Reading an antibody interface with a SnoaL-like domain-containing protein

The starting design is an antibody Fv, a paired heavy and light variable domain, with no reliably predicted way of sitting on its target, a SnoaL-like domain-containing protein. All structures and binding effects described here are computed, and none is measured.

Target sequence: METMNLPEVVSELVKAQNRHDSIVYANCFAETAVVVDEGQTYNGRTEIERWIKNANENYKIIMKPVRYTETGLTGVLSAEVSGSFDGSPLVLHYHLVFIDGFIQSLKVSI

Starting design: VH: EVTLKESGPALVKPTQTLTLTCTFSGFSLSDGYFQAGWIRQPPGKALEWLANIDVDDNKDYNPSLKNRLTISKDTSKNQVVLTMTNMDPVDTATYYCARGIYGLLIVWGQGTMVTVSS VL: DIQMTQSPSSLSASVGDRVTITCLASEDIDRYLAWYQQKPGKAPKLLIYAASYLFSGVPSRFSGSGSGTDYTLTISSLQPEDFATYYCQQVYTVPYTFGGGTKVEIK

This is the structural model for those sequences.
Amino acid sequence: METMNLPEVVSELVKAQNRHDSIVYANCFAETAVVVDEGQTYNGRTEIERWIKNANENYKIIMKPVRYTETGLTGVLSAEVSGSFDGSPLVLHYHLVFIDGFIQSLKVSI
Amino acid sequence: EVTLKESGPALVKPTQTLTLTCTFSGFSLSDGYFQAGWIRQPPGKALEWLANIDVDDNKDYNPSLKNRLTISKDTSKNQVVLTMTNMDPVDTATYYCARGIYGLLIVWGQGTMVTVSS
Amino acid sequence: DIQMTQSPSSLSASVGDRVTITCLASEDIDRYLAWYQQKPGKAPKLLIYAASYLFSGVPSRFSGSGSGTDYTLTISSLQPEDFATYYCQQVYTVPYTFGGGTKVEIK
Repeated sequence: METMNLPEVVSELVKAQNRHDSIVYANCFAETAVVVDEGQTYNGRTEIERWIKNANENYKIIMKPVRYTETGLTGVLSAEVSGSFDGSPLVLHYHLVFIDGFIQSLKVSI
Repeated sequence: EVTLKESGPALVKPTQTLTLTCTFSGFSLSDGYFQAGWIRQPPGKALEWLANIDVDDNKDYNPSLKNRLTISKDTSKNQVVLTMTNMDPVDTATYYCARGIYGLLIVWGQGTMVTVSS
Repeated sequence: DIQMTQSPSSLSASVGDRVTITCLASEDIDRYLAWYQQKPGKAPKLLIYAASYLFSGVPSRFSGSGSGTDYTLTISSLQPEDFATYYCQQVYTVPYTFGGGTKVEIK
């Protein structure tokens, strides 16, 4: 079952990404959250904030949601991601685990 | 626009070590994330993946060639380097470098033909 | 190592034909599959990633499908510029193996 009705925290994540607001972006995550992107692991809000700040500074990332699916406490956001990187735009999949309305983990993949 | 260009010897004798250099233009290897790899193709045959390196010096090698391959980067020269030891005539191929993202090989060099013969 | 078996190894078709190329992985690769086009004397170009997503700038007549071990590249209406060899590649686990290629010849 596919739906574009995003959970509030996911909608806020997308808005923060597109405003390049790394502080609001990181606050979508639980304090103990983990991000895995391109084989690198970022633990906790401080590392996550730094990760997304660097990505925005280097690539000026814009995210366009294409599809969202959810099963229990997990979700997959499929988004067209554009920026100043070779191969832009590229559809990426954001694998999310939620806890108490926050993102507990995020894995980015093709 | 990012471009890649392979350079190295066109002819290598059996048992010699091959060194190939991939020079990046339009992107600095010191400026953020990258993944680069090497692929070869013997004449008339399929592509064979050889090795990858990323910005954090994480390296992956084709296990069938593991003890013969070394991949490295030289950020001051904007280059990625492949070294392959103990060359044999079966290693005759076109060698490509490529820039990747999420495992995909998006920007390829034009390739360089390496012939291994006496 | 995951072996990638492409079929057919070659085919001939007319402009306007629908062409289908298959790629079988020796184990589940969870749609971590790319398709490349290679014209004679040139480096490969990425066409399809994650089994079914069209890479930017690639004509919409190209499409991909599949899951698990079975994957398909389709050209819906073959054009003269589609004469090339096509390769699949799994990007699930090292070594990132390629299929043997499919040579498409236009009558």

Residues are numbered sequentially along each chain, not by an antibody scheme. Each mutant is made from the best design so far and compared with it.

If you try light Y53H, in CDR-L2, what do you anticipate? Result: essentially no predicted change, so the starting design stays. The smaller histidine ring grazes target Val91 and His93, but the original tyrosine has no dependable placement for comparison.

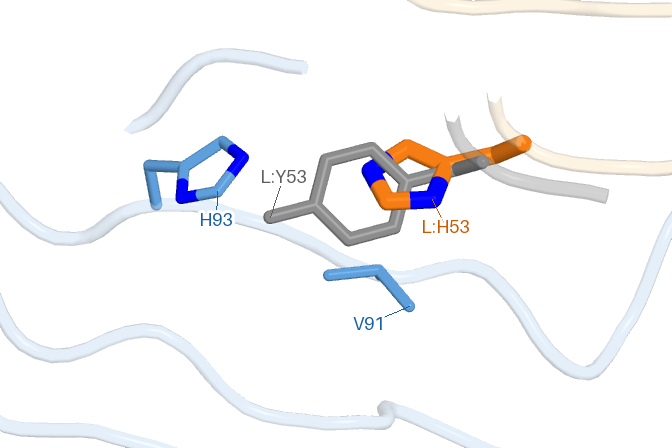
Light Y53H beside target Val91 and His93, with the old side chain gray, the new one orange and target residues blue. Here and below, any dashes link polar atoms that lie close in one sampled model; a bond that most other predictions lack is treated as absent in the text.

Before you order heavy I101F, in CDR-H3, would you expect it to hurt binding? Result: yes, predicted binding suffers. A branched aliphatic side chain becomes a larger aromatic one. Neither version settles on the target, so contacts cannot explain the decline.

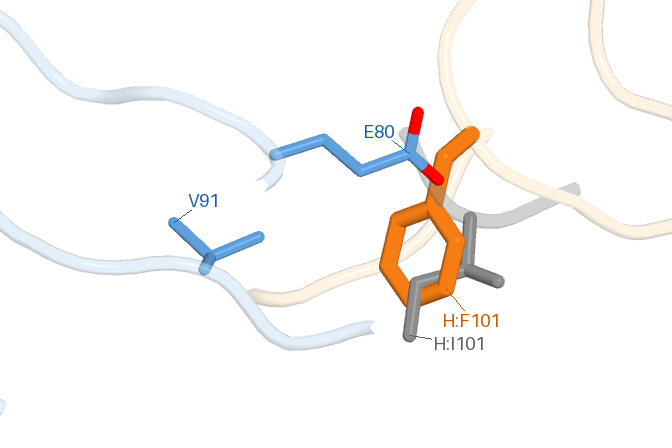
Heavy I101F near target Glu80 and Val91, with the old binder laid onto the new pose.

Is binding lost with light Y53W? Result: predicted binding declines. Tryptophan's double ring may be too bulky here, although the placement is uncertain both before and after.

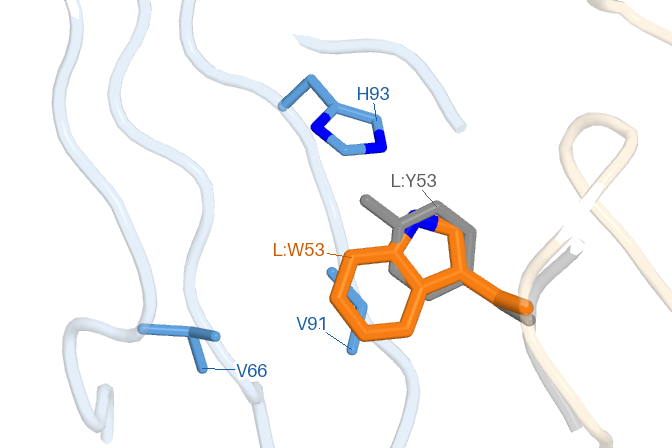
Light Y53W with target Val66, Val91 and His93.

What would you expect from heavy L104F, in CDR-H3? Result: a decline in modelled binding. The side chain stays hydrophobic but becomes larger and flatter. The antibody still has no dependable position from which to read a cause.

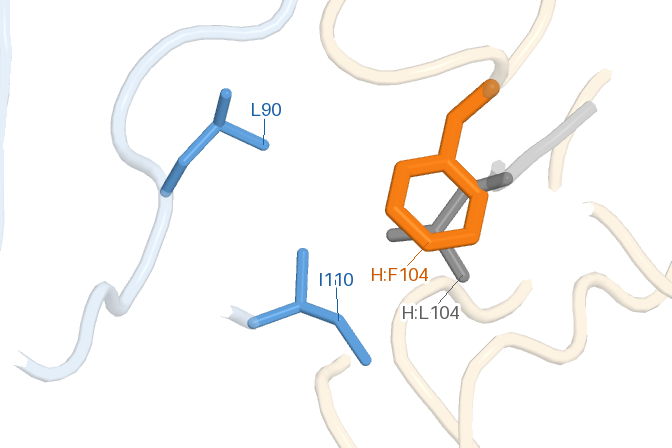
Heavy L104F with target Leu90 and Ile110.

Does heavy Y102L, in the same loop, hurt binding? Result: yes, the prediction worsens. Leucine gives up both an aromatic ring and a hydrogen-bonding hydroxyl. With neither design reliably placed, we cannot tell which matters.

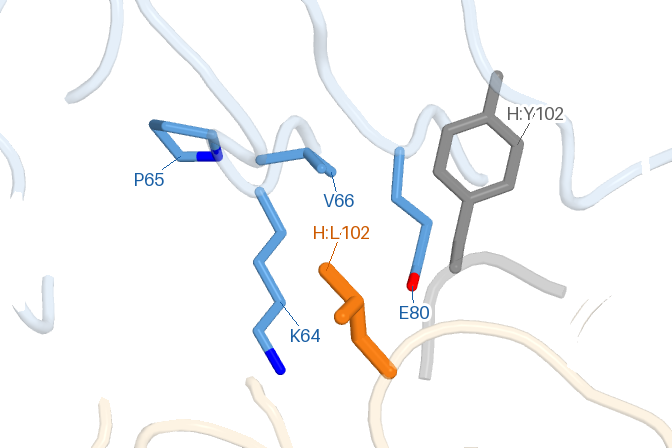
Heavy Y102L near target Lys64, Pro65, Val66 and Glu80, with the old binder laid onto the new pose.

Is binding weakened by heavy I101L? Result: no, it is predicted to improve, and this mutant becomes the best design so far. The antibody now takes a defined position, with heavy Leu101 resting against the hydrophobic target residues Phe85 and Leu90. Isoleucine and phenylalanine are also hydrophobic yet fare worse, so shape probably decides. Leucine branches farther from the backbone than isoleucine and takes less room than phenylalanine.

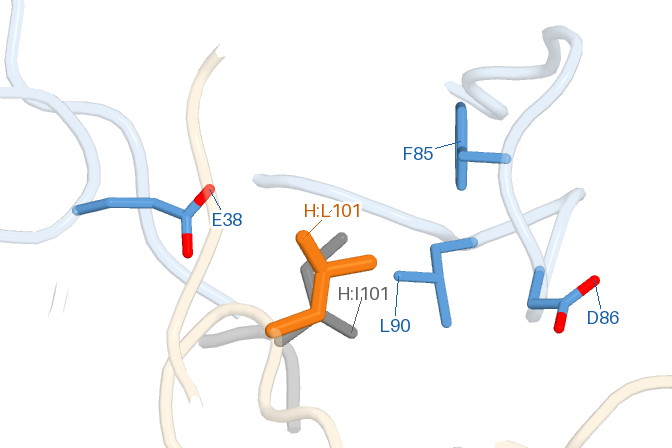
Heavy I101L with target Glu38, Phe85, Asp86 and Leu90.

If you now try light Y53G, what happens? Result: predicted binding declines. In the best design so far, light Tyr53 lies against target Val91 and His93 and hydrogen-bonds to the latter. Glycine has no side chain and keeps no lasting contact, which plausibly explains the cost. Elsewhere, heavy Asp56 loses its packing against target Gln40.

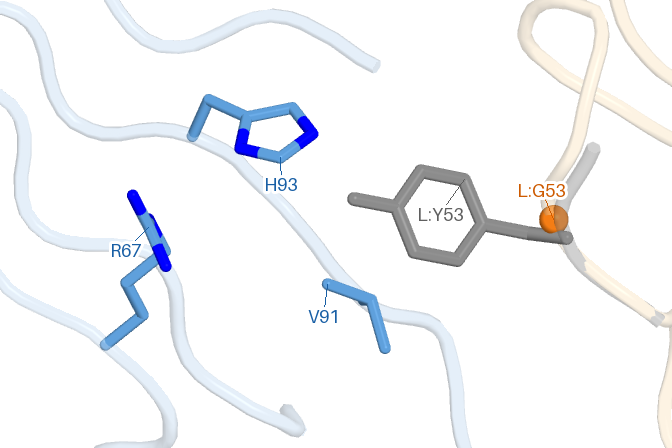
Light Y53G with target Arg67, Val91 and His93.

Would light Y49I, a framework mutation, harm binding? Result: yes, predicted binding suffers greatly. Light Tyr49 leans on target Leu90 and hydrogen-bonds to the backbone of target Val91. Isoleucine's side chain cannot make that bond, and the antibody's placement becomes uncertain. Framework residues can belong to the binding surface too.

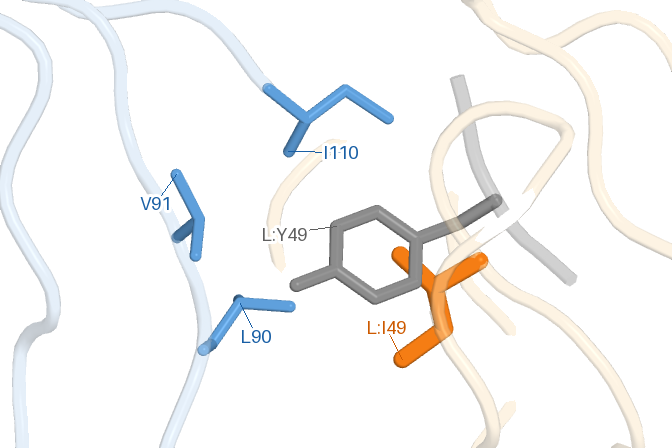
Light Y49I with target Leu90, Val91 and Ile110.

Is binding lost with heavy G32I, in CDR-H1? Result: no, the predicted gain is large, and the mutation is carried forward. Glycine brushes target Asn58 and Tyr59, whereas isoleucine brushes target Tyr42 and Trp51.

Such faint contact seems too little to explain the gain, so look at the neighbours. Heavy Asp31 gains a hydrogen bond to target Tyr59. Heavy Tyr33 trades its backbone hydrogen bond to that residue for packing and a hydrogen bond with target Asp37. Farther off, light Tyr53 loses its bond to target His93. Replacing flexible glycine may hold the loop in a shape that serves these neighbours better.

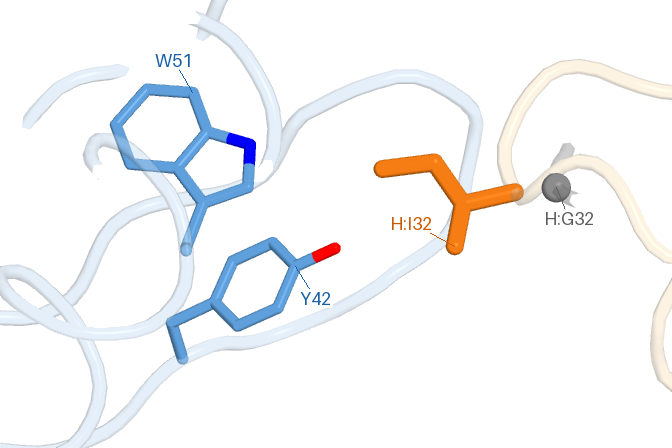
Heavy G32I near target Tyr42 and Trp51, with the old binder laid onto the new pose.

What do you anticipate for heavy I106N, in CDR-H3? Result: a steep predicted decline. Heavy Ile106 sits against target Asp86, and with asparagine the complex has no dependable arrangement. A polar side chain might seem a natural partner for aspartate, but isoleucine's nonpolar bulk probably supports the contact or the loop itself.

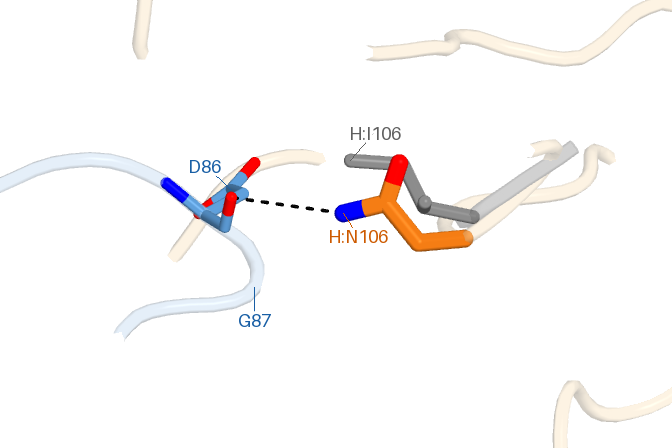
Heavy I106N with target Asp86 and Gly87.

Before ordering light Y53I, would you expect a cost? Result: yes, modelled binding suffers. Isoleucine keeps tyrosine's contact with target Val91 but misses target His93. Heavy Val2 also loses its backbone hydrogen bond to target Asp86, and light Ser56 its packing against target Gly87. Taken with the histidine, tryptophan and glycine mutants, this suggests that a single aromatic ring suits the position.

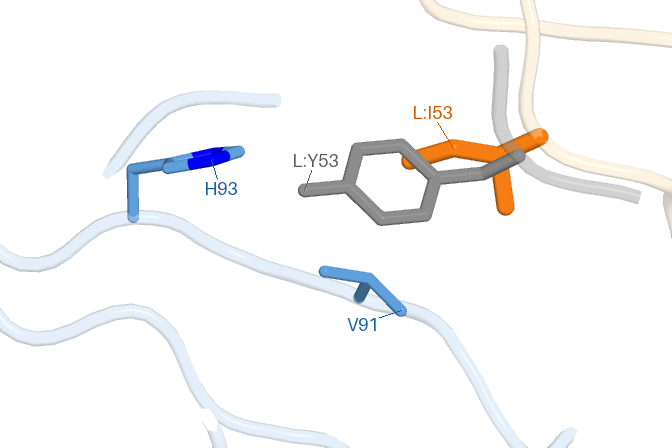
Light Y53I with target Val91 and His93.

Is binding lost with light S56H, in CDR-L2? Result: no, it is predicted to be about the same, and serine stays. Both residues hydrogen-bond to the backbone of target Ser88, which may explain the tolerance. Packing shifts from target Gly87 to Ser88, and light Tyr32 gains packing and a hydrogen bond with target Ser109, without a clear net benefit.

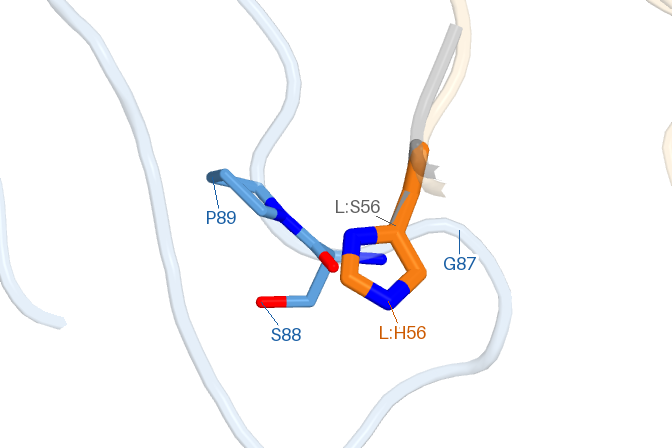
Light S56H with target Gly87, Ser88 and Pro89.

If you try heavy D56S, in CDR-H2, what follows? Result: a predicted improvement, and the mutation is kept. Serine preserves aspartate's hydrogen bond to target Gln40 but gives up its packing, while heavy Val55 now rests against that glutamine. A smaller, uncharged partner may let the loop fit more comfortably. The gain comes even though light Tyr53 loses its packing against target His93.

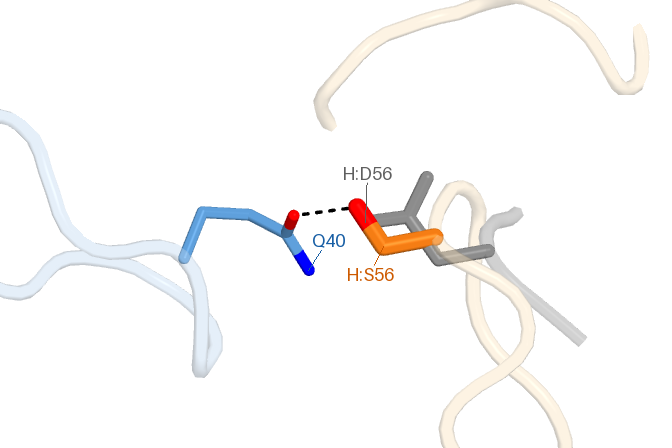
Heavy D56S with target Gln40.

Does heavy Y33N, in CDR-H1, hurt binding? Result: yes, computed binding weakens. Asparagine still meets target Glu38 and Tyr59 but loses tyrosine's packing and hydrogen bond with target Asp37, probably for lack of reach. Light Ser56 also slips off target Gly87. New contacts from light Tyr32 to target Ser109 and light Ala50 to target Ile110 do not compensate.

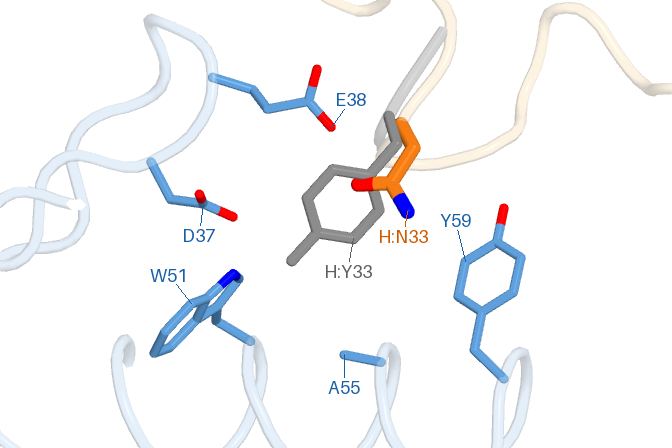
Heavy Y33N with target Asp37, Glu38, Trp51, Ala55 and Tyr59.

Is binding weakened by heavy G100V, in CDR-H3? Result: no, it is predicted to strengthen, and valine is kept. Neither residue touches the target consistently, so contacts do not explain this. Valine may restrict the loop that presents heavy Leu101 and Tyr102.

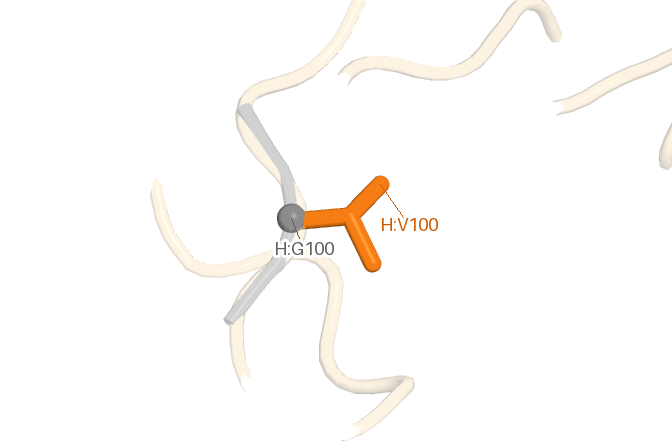
Heavy G100V, with no target residue close enough to be drawn.

The best design overall combines heavy G32I, D56S, G100V and I101L. It ranks far above the start in predicted binding, and its interface is modelled with confidence.

Final design: VH: EVTLKESGPALVKPTQTLTLTCTFSGFSLSDIYFQAGWIRQPPGKALEWLANIDVSDNKDYNPSLKNRLTISKDTSKNQVVLTMTNMDPVDTATYYCARVLYGLLIVWGQGTMVTVSS VL: DIQMTQSPSSLSASVGDRVTITCLASEDIDRYLAWYQQKPGKAPKLLIYAASYLFSGVPSRFSGSGSGTDYTLTISSLQPEDFATYYCQQVYTVPYTFGGGTKVEIK

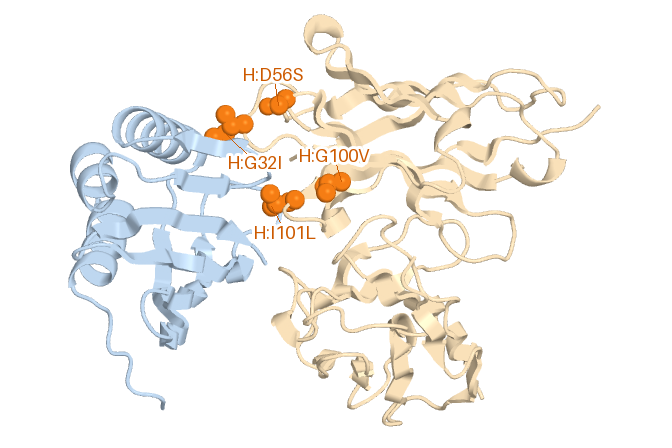
The whole final complex, with the target pale blue, the binder pale orange and side chains that differ from the start as orange spheres.

What, then, does this target want? In CDR-H3, the predictions favor leucine at heavy 101 against target Phe85 and Leu90, and nonpolar isoleucine at heavy 106 against target Asp86. Heavy Tyr102 hydrogen-bonds to target Asp37 and, through its own backbone, to target Glu38, while covering target Leu90, Leu92, Val108 and Ile110. Heavy Leu104 also meets target Ile110.

Around this loop, they favor tyrosines that both pack and hydrogen-bond: heavy Tyr33 at target Asp37, and light Tyr49 at target Val91. They also favor a single aromatic ring at light 53, a small neutral partner for target Gln40 at heavy 56, and branched residues over glycine at heavy 32 and 100. Light 56 accepts serine or histidine.

The predictions argue against phenylalanine at heavy 101 or 104, asparagine at heavy 106, and tryptophan or ringless residues at light 53. They also discourage trading the tyrosines at heavy 33, heavy 102 and light 49 for the shorter side chains tried here.